Substitutions in a minibinder against ATP synthase subunit delta

The target is ATP synthase subunit delta from Hyphomicrobiales.

Target sequence: MATSSSPVSGVAERYAQSLFELARDEGSLETVERELVQFQSLIEENADFRRLVESPAFSSDVQLQAIDAIVAATGPTPLVGNFLKVVAGNRRLFALPAIVRGFREMAAAHRGEVEAEVVSAHPLTDEQRRELADALGNYTHKSVTMRESVDPSLLGGLVVRIGSRQVDTSLRTKLSSLKLALKEVG

Starting binder sequence: SEAMMRRENKEDLEDLEEIIEMFKEKMKKEGIDSKEIKRKLREYAREVKALQRKLAAGGNLDIIRIMINLTLQKLIELEKELRRKIQVHRRKNQ

Folding the sequences together gives this model.
Amino acid sequence: MATSSSPVSGVAERYAQSLFELARDEGSLETVERELVQFQSLIEENADFRRLVESPAFSSDVQLQAIDAIVAATGPTPLVGNFLKVVAGNRRLFALPAIVRGFREMAAAHRGEVEAEVVSAHPLTDEQRRELADALGNYTHKSVTMRESVDPSLLGGLVVRIGSRQVDTSLRTKLSSLKLALKEVG
Amino acid sequence: SEAMMRRENKEDLEDLEEIIEMFKEKMKKEGIDSKEIKRKLREYAREVKALQRKLAAGGNLDIIRIMINLTLQKLIELEKELRRKIQVHRRKNQ
């Protein structure tokens, strides 16, 4: 139903903002983020749970009962548990992946952090990871959290995004423009 | 191709070296004595030299290209800072 080419849709943003404010006020941002990541992993790893979250065929009663059972089994903080029940009760469970993403962005901004996505054809070595993380930290002047992934279909190279912006690897126009600016007469 | 990318990285690093020298020349010509800009130029020069050494030692060409891009972006922002200081300096010397 809801599709997003942006980090957060309007509905998901509203839920994420509400949870963020509550977690911030309790001083539980880190704990809430960790628990949300765990639930997102359940969605990604379990086809039955993913179907529960994404399918319009389930009634809100069925979704809520399933959420109650999962909360009982995983034991999250009351804030997260109650939040998931509210989302399910309002028939917004389909938006949970976007809600988690929005919350994480808000928590990272609150910490003075920036997320960098790194996609490579092959896993980065420890040395390569350190080099890239250091360069990104130096560039942003922030604490950088790298999200690494491997995409074997990538024909070589490296894709890096800082926040929502992709690092451009085509440099010649920028080099020429900078040289002209420094010559002053140009 | 790997050979093409290696050549491009080498040429772009040489261009960054030239750009850093052009900064120094423009600061001298315009009479700008900024400790902050000089510190950043020394930092970026060290970055370029470290990247040249990694390239010569067979470092990952894609990572080197990303790092070249990041250093270039910092130099672009530094040019904006230098331009502002030159404008202020010229007004004071009227």
């Amino acid at each position: 139903m809801a599709t997003s080419s942006s980090p957060v849709s309007g509905v998901a943003e509203r839920y994420a903002q509400s949870l963020f404010e509550l977690a911030r006020d309790e001083g539980s941002l880190e704990t809430v983020e960790r628990e949300l990541v765990q639930f997102q992993s359940l969605i990604e790893e379990n086809a039955d749970f993913r179907r529960l979250v994404e399918s319009p065929a389930f009634s809100s009663d069925v979704q809520l009962q399933a959420i109650d059972a999962i909360v009982a089994a995983t034991g999250p903080t009351p804030l997260v548990g109650n939040f998931l029940k509210v989302v399910a009760g309002n028939r917004r469970l389909f938006a949970l992946p976007a809600i988690v993403r929005g919350f994480r962005e808000m928590a990272a901004a609150h910490r003075g952090e920036v997320e960098a996505e790194v996609v490579s054809a092959h896993p980065l070595t420890d040395e390569q990871r350190r080099e890239l993380a250091d360069a990104l930290g130096n560039y942003t002047h922030k604490s950088v959290t790298m999200r690494e992934s491997v995409d074997p279909s990538l024909l070589g190279g490296l894709v890096v995004r800082i926040g929502s912006r992709q690092v451009d690897t085509s440099l010649r126009t920028k080099l020429s423009s900078l040289k002209l600016a420094l010559k002053e007469v140009g | 191709s790997e050979a093409m990318m290696r050549r491009e990285n080498k040429e772009d690093l040489e261009d960054l070296e030239e750009i850093i020298e052009m900064f120094k020349e423009k600061m001298k010509k315009e009479g700008i004595d900024s400790k902050e800009i000089k510190r950043k130029l020394r930092e970026y020069a060290r970055e370029v030299k470290a990247l040249q050494r990694k390239l010569a030692a067979g470092g990952n060409l894609d990572i080197i290209r990303i790092m070249i891009n990041l250093t270039l972006q910092k130099l672009i922002e530094l040019e904006k800072e230098l331009r502002r200081k030159i404008q202020v300096h010229r007004r004071k010397n009227q």

Every structure and outcome here is a computed prediction, and none is a laboratory measurement.

What does Q73N, in the binder's third helix, do to the starting design? Predicted binding is improved, and this mutant becomes the current lead. Gln73 rests against target Tyr139; Asn73 keeps that contact and adds a hydrogen bond to target Lys174, as does binder Asn69. The shorter amide probably fits this polar spot better.

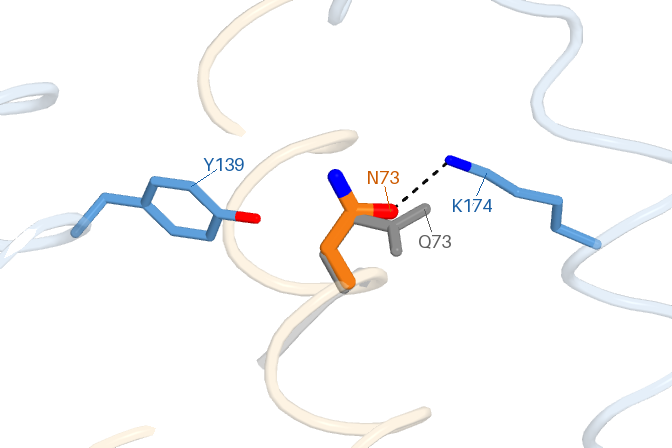
Q73N near target Tyr139 and Lys174, with the old side chain gray, the new one orange and target residues blue. In every panel, a dashed line is a polar contact in that particular model; the description keeps to bonds found in a majority of the models.

How does F23L, in the first helix, fare? It scores above the current lead and is carried forward. Both side chains touch target Leu182, while binder Lys26 loses its hold on that residue. Leucine preserves the hydrophobic pairing, but the contacts do not explain the gain.

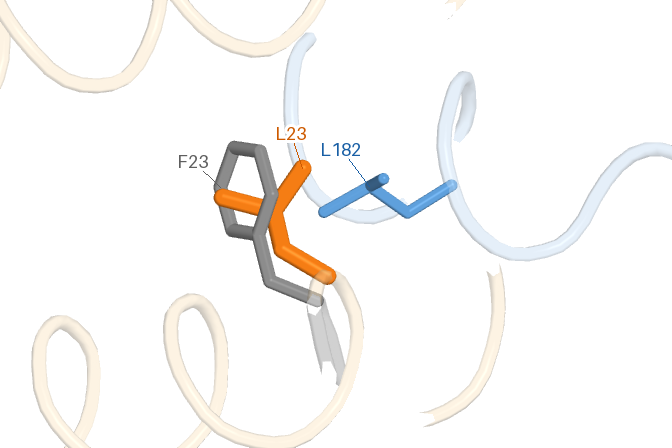
F23L beside target Leu182.

What happens when D12N in the first helix joins N69Q and E79W in the third? Predicted binding is reduced, so the lead stands. Asn12 gains a hydrogen bond to target Arg172, and Trp79 meets the same target leucines as Glu79. However, Gln69 loses Asn69's hydrogen bonds to the target's Val167 backbone and Lys174, and binder Asn73 also releases Lys174. These losses may outweigh the gains, though no substitution is tested alone.

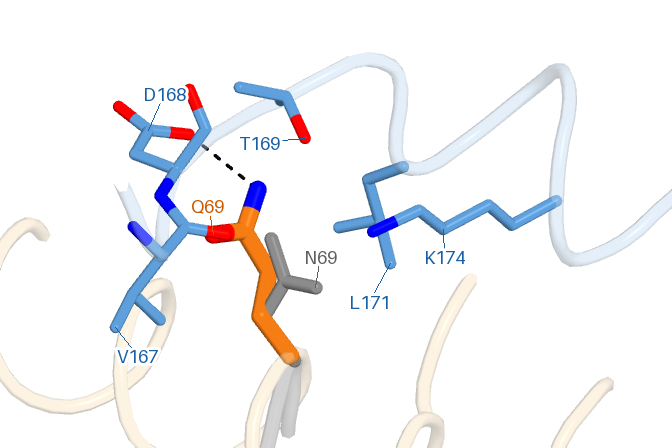
N69Q with target Val167, Asp168 and Lys174.

How do I66L, L70I and N73I, all in the third helix, compare with the current lead? The mutant scores far below it. Leu66 loses target Leu158, Ile70 loses target Ala135, and Ile73 cannot hydrogen-bond to target Lys174. Side-chain shape and polarity seem to matter more here than added hydrophobicity.

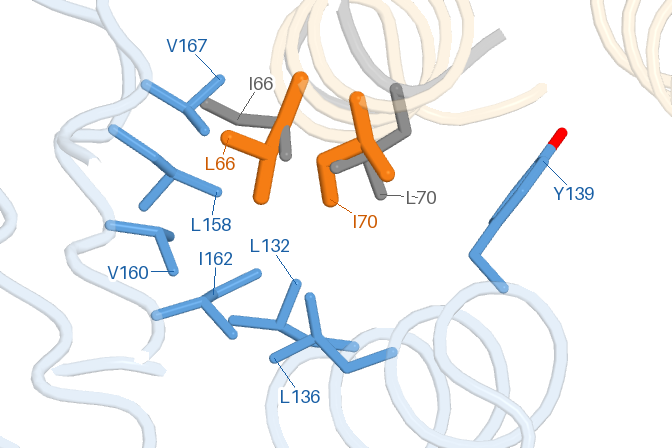
I66L and L70I among target Tyr139, Leu158, Val160 and Val167.

What follows from pairing N60D, in a loop, with M67G in the third helix? The mutant is expected to be a much weaker binder. Asn60 only grazes target Gln128, whereas Met67 lies against target Ala135. Glycine removes that side chain and tends to loosen helices, which may be why the mutant cannot be placed reliably on the target.

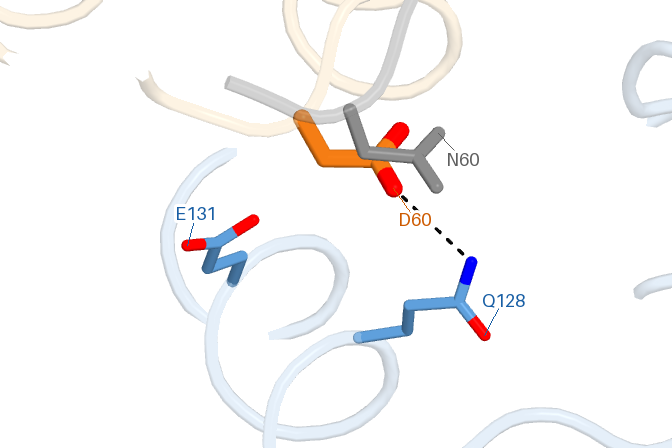
N60D near target Gln128 and Glu131.

What is the effect of R83P, late in the third helix? Predicted binding is essentially unchanged, and the lead keeps arginine. Arg83 merely brushes target Ala181, and Pro83 makes no lasting contact. Proline usually disrupts helices, but this position may be peripheral enough to tolerate it.

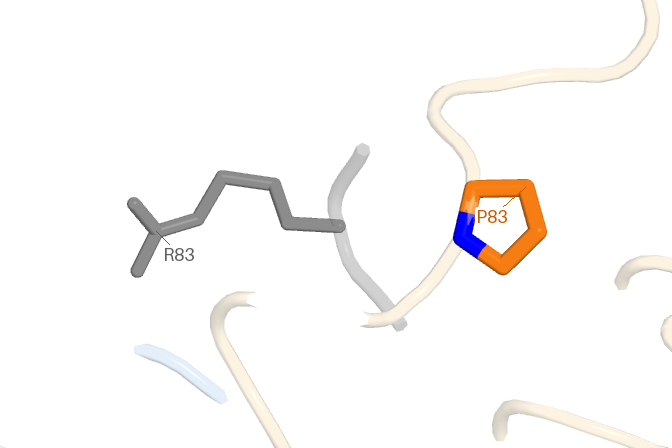
R83P, with the old binder laid onto the new pose and no target residue close enough to draw.

Does R90H, near the binder's C-terminus, make a difference? It scores about level with the current lead and is not kept. Arg90 hydrogen-bonds to the backbone of target Gly186, while His90 finds no steady partner. That bond to the tip of the target chain apparently contributes little.

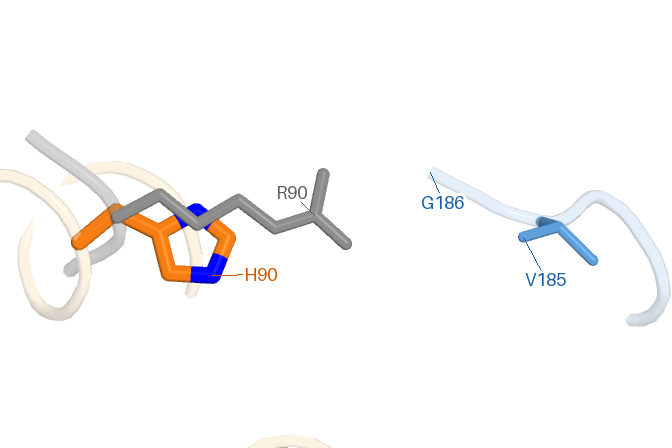
R90H near target Val185 and Gly186.

What if the third helix receives I63E and K74E? Predicted binding is sharply reduced. In the lead, Ile63 touches target Gln128 and Lys74 lies along target Tyr139. The mutant shifts to another surface, with Glu63 against target Asn82 and Val86, and Glu74 in a salt bridge with target Arg14. The added negative charge plausibly suits the original site poorly.

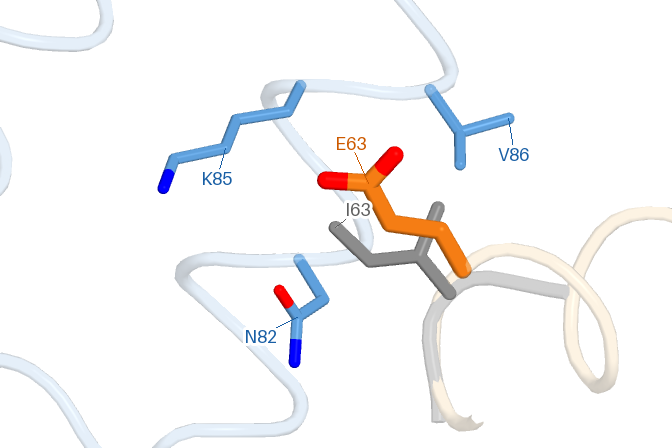
I63E with target Asn82, Lys85 and Val86, the old binder laid onto the new pose.

How does the same helix take R65P with M67F? This mutant scores far below the current lead. Arg65 lightly touches target Leu171 and Met67 meets target Ala135, but the new pose is too uncertain to read. Proline may distort the helix within the interface, or the rigid phenyl ring may fit badly where methionine can flex.

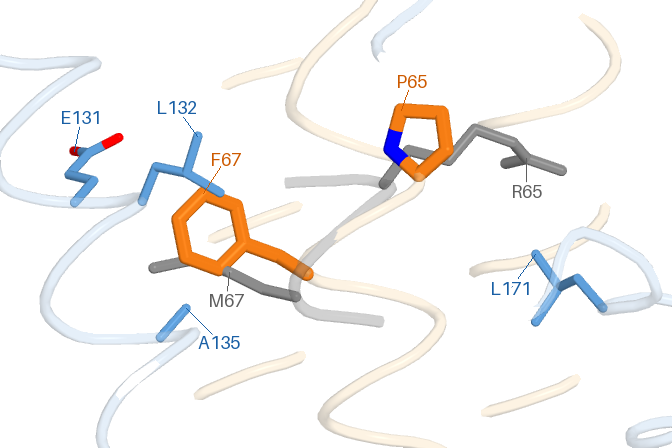
M67F and R65P near target Glu131, Ala135 and Leu171.

Where do N69Q, L70Y and E79W leave the design? A much weaker binder is expected, and no dependable pose emerges. N69Q and E79W appeared earlier in a milder setback, so suspicion falls on L70Y, without proof. Leu70 nestles among target Ala135, Tyr139 and Val167, where tyrosine may be too large.

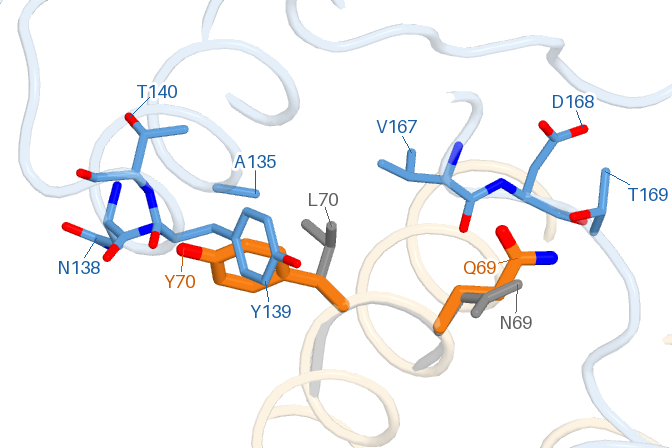
N69Q and L70Y laid onto the earlier design's pose, near target Ala135, Tyr139, Val167 and Asp168.

What does N73E do on its own? Predicted binding is reduced. Glu73 forms a salt bridge with target Lys174 but gives up Asn73's contact with target Tyr139. A small neutral amide that engages both residues appears more useful than the charge pair.

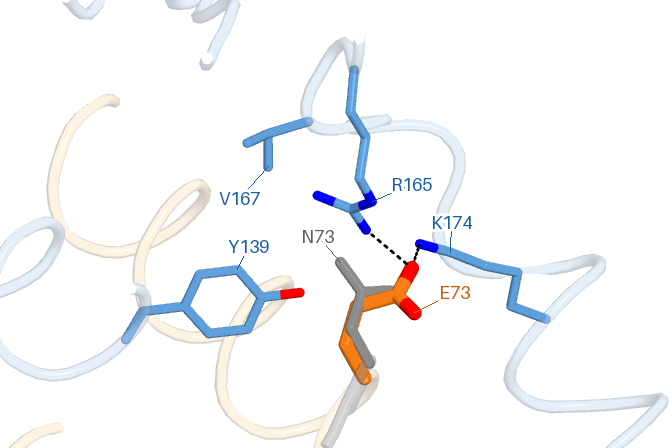
N73E with target Tyr139, Arg165, Val167 and Lys174.

How do K26R in the first helix and D62L in the third perform together? They score below the current lead. Lys26 skims target Ala181 and Leu182, whereas Arg26 reaches target Val185. Leu62 retains Asp62's contact with target Gly157 but loses neighboring Leu158. Leucine may be bulky for this spot, although contacts are gained elsewhere and the cause remains unclear.

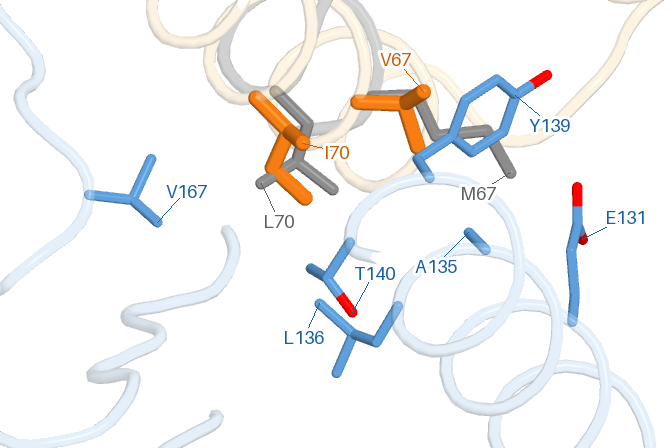
L70I and M67V near target Ala135, Tyr139 and Val167.



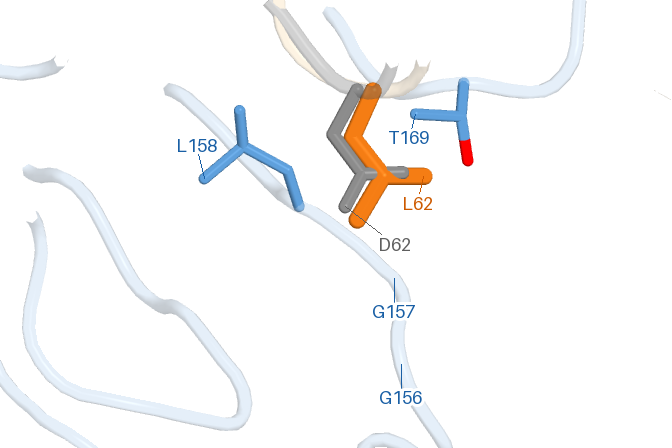
D62L beside target Gly156, Gly157, Leu158 and Thr169.

What comes of R65M, M67V and L70I, all in the third helix? Predicted binding is greatly reduced. The original residues touch target Leu171, Ala135, Tyr139 and Val167, while the mutant has no trustworthy placement. Valine and isoleucine branch close to the backbone and may fit this face poorly, but the effects cannot be separated.

What about K54Y, in the second helix? The mutant scores far below the current lead. Lys54 forms a salt bridge with target Glu131, which neutral tyrosine cannot replace, and the pose becomes uncertain. This lone substitution suggests that the charge helps position the binder, though the ring's bulk could also interfere.

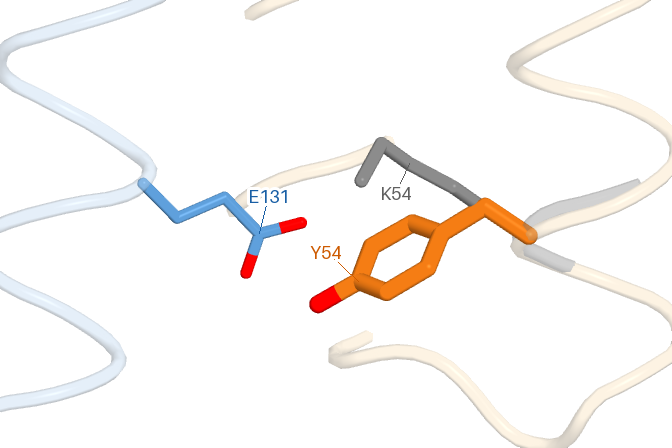
K54Y laid onto the earlier design's pose, beside target Glu131.

What results from D62A with N69T in the third helix? The mutant is expected to be a stronger binder and becomes the current lead. Ala62 still touches target Gly157. Thr69 trades Asn69's hydrogen bonds for packing against target Val167, Thr169 and Leu171, and binder Ile66 and Ile76 gain hydrophobic contacts. Smaller side chains may let the helix settle against the target loops, but neither substitution can take sole credit.

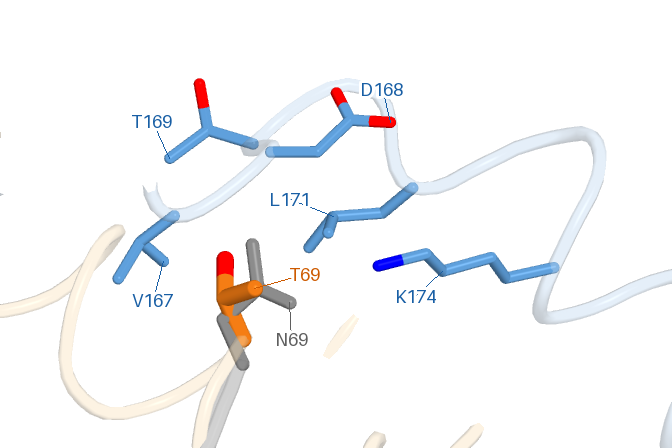
N69T among target Val167, Asp168, Thr169 and Leu171.

How does the design respond to D12S, T69S and R90A? Predicted binding is improved, and all three are carried forward. Ser12 touches target Leu175 more lightly than Asp12, while binder Leu16 now packs there. Ser69 exchanges threonine's packing for a hydrogen bond to the backbone of target Asp168, and Ala90 loses only faint contacts with the target's tail. The backbone bond may help, although its share is unknown.

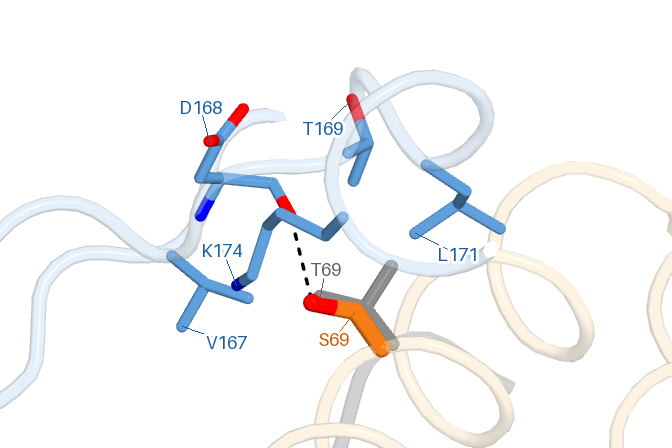
T69S with target Val167, Asp168, Thr169 and Leu171.

What does L70W do in the middle of the third helix? It scores far below the current lead. Leu70 fits among target Ala135, Tyr139 and Val167, whereas the tryptophan mutant finds no convincing pose. Together with the mutants containing Ile70 or Tyr70, this suggests a site selective for both size and shape.

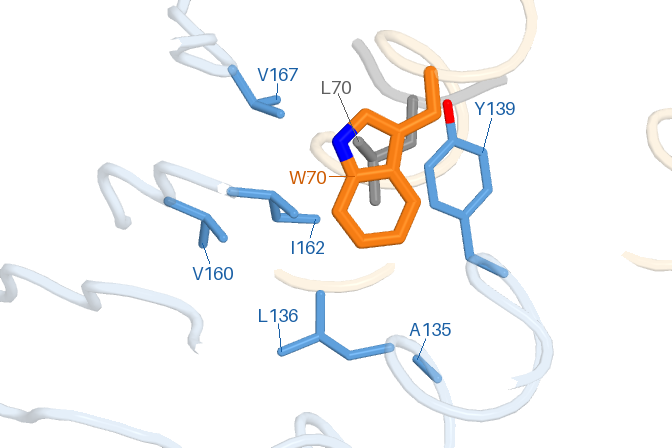
L70W near target Ala135, Leu136, Tyr139 and Val167.

The best design overall carries D12S, F23L, D62A, N69S, Q73N and R90A. It scores far above the start, and its interface is predicted with confidence.

Final binder sequence: SEAMMRRENKESLEDLEEIIEMLKEKMKKEGIDSKEIKRKLREYAREVKALQRKLAAGGNLAIIRIMISLTLNKLIELEKELRRKIQVHARKNQ

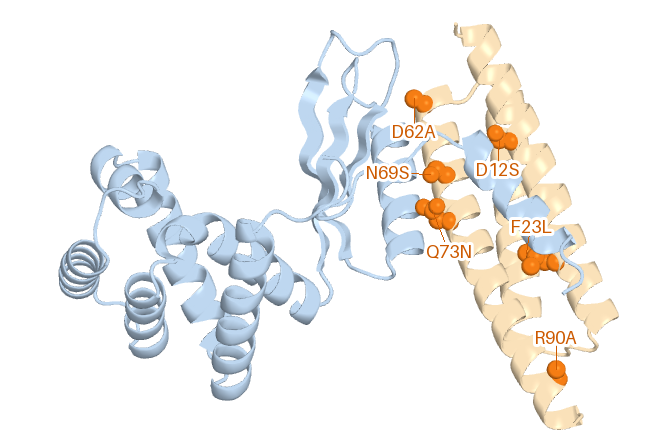
The final complex, with the target pale blue, the binder pale orange and side chains that differ from the start as orange spheres.

The predictions favor a binder whose third helix presents Ile66, Met67 and Leu70 to the target surface formed by Ala135, Tyr139, Leu158, Val160 and Val167. Binder Leu16, Ile19, Met22, Leu23, Leu72 and Ile76 cover the target helix bearing Leu175, Leu178 and Leu182. Salt bridges flank this packing, from binder Lys54 to target Glu131 and from binder Asp15 and Glu18 to target Lys179.

On the binder, single substitutions support leucine at 23 and 70, lysine at 54 and asparagine at 73. Combined substitutions point less firmly to a small residue at 62 and a small hydroxyl side chain at 69, while 83 and 90 appear tolerant. The predictions disfavor tyrosine at 54, tryptophan at 70 and glutamate at 73, as well as combinations that put acids at 63 and 74, proline at 65, or replacements for Met67 or Leu70.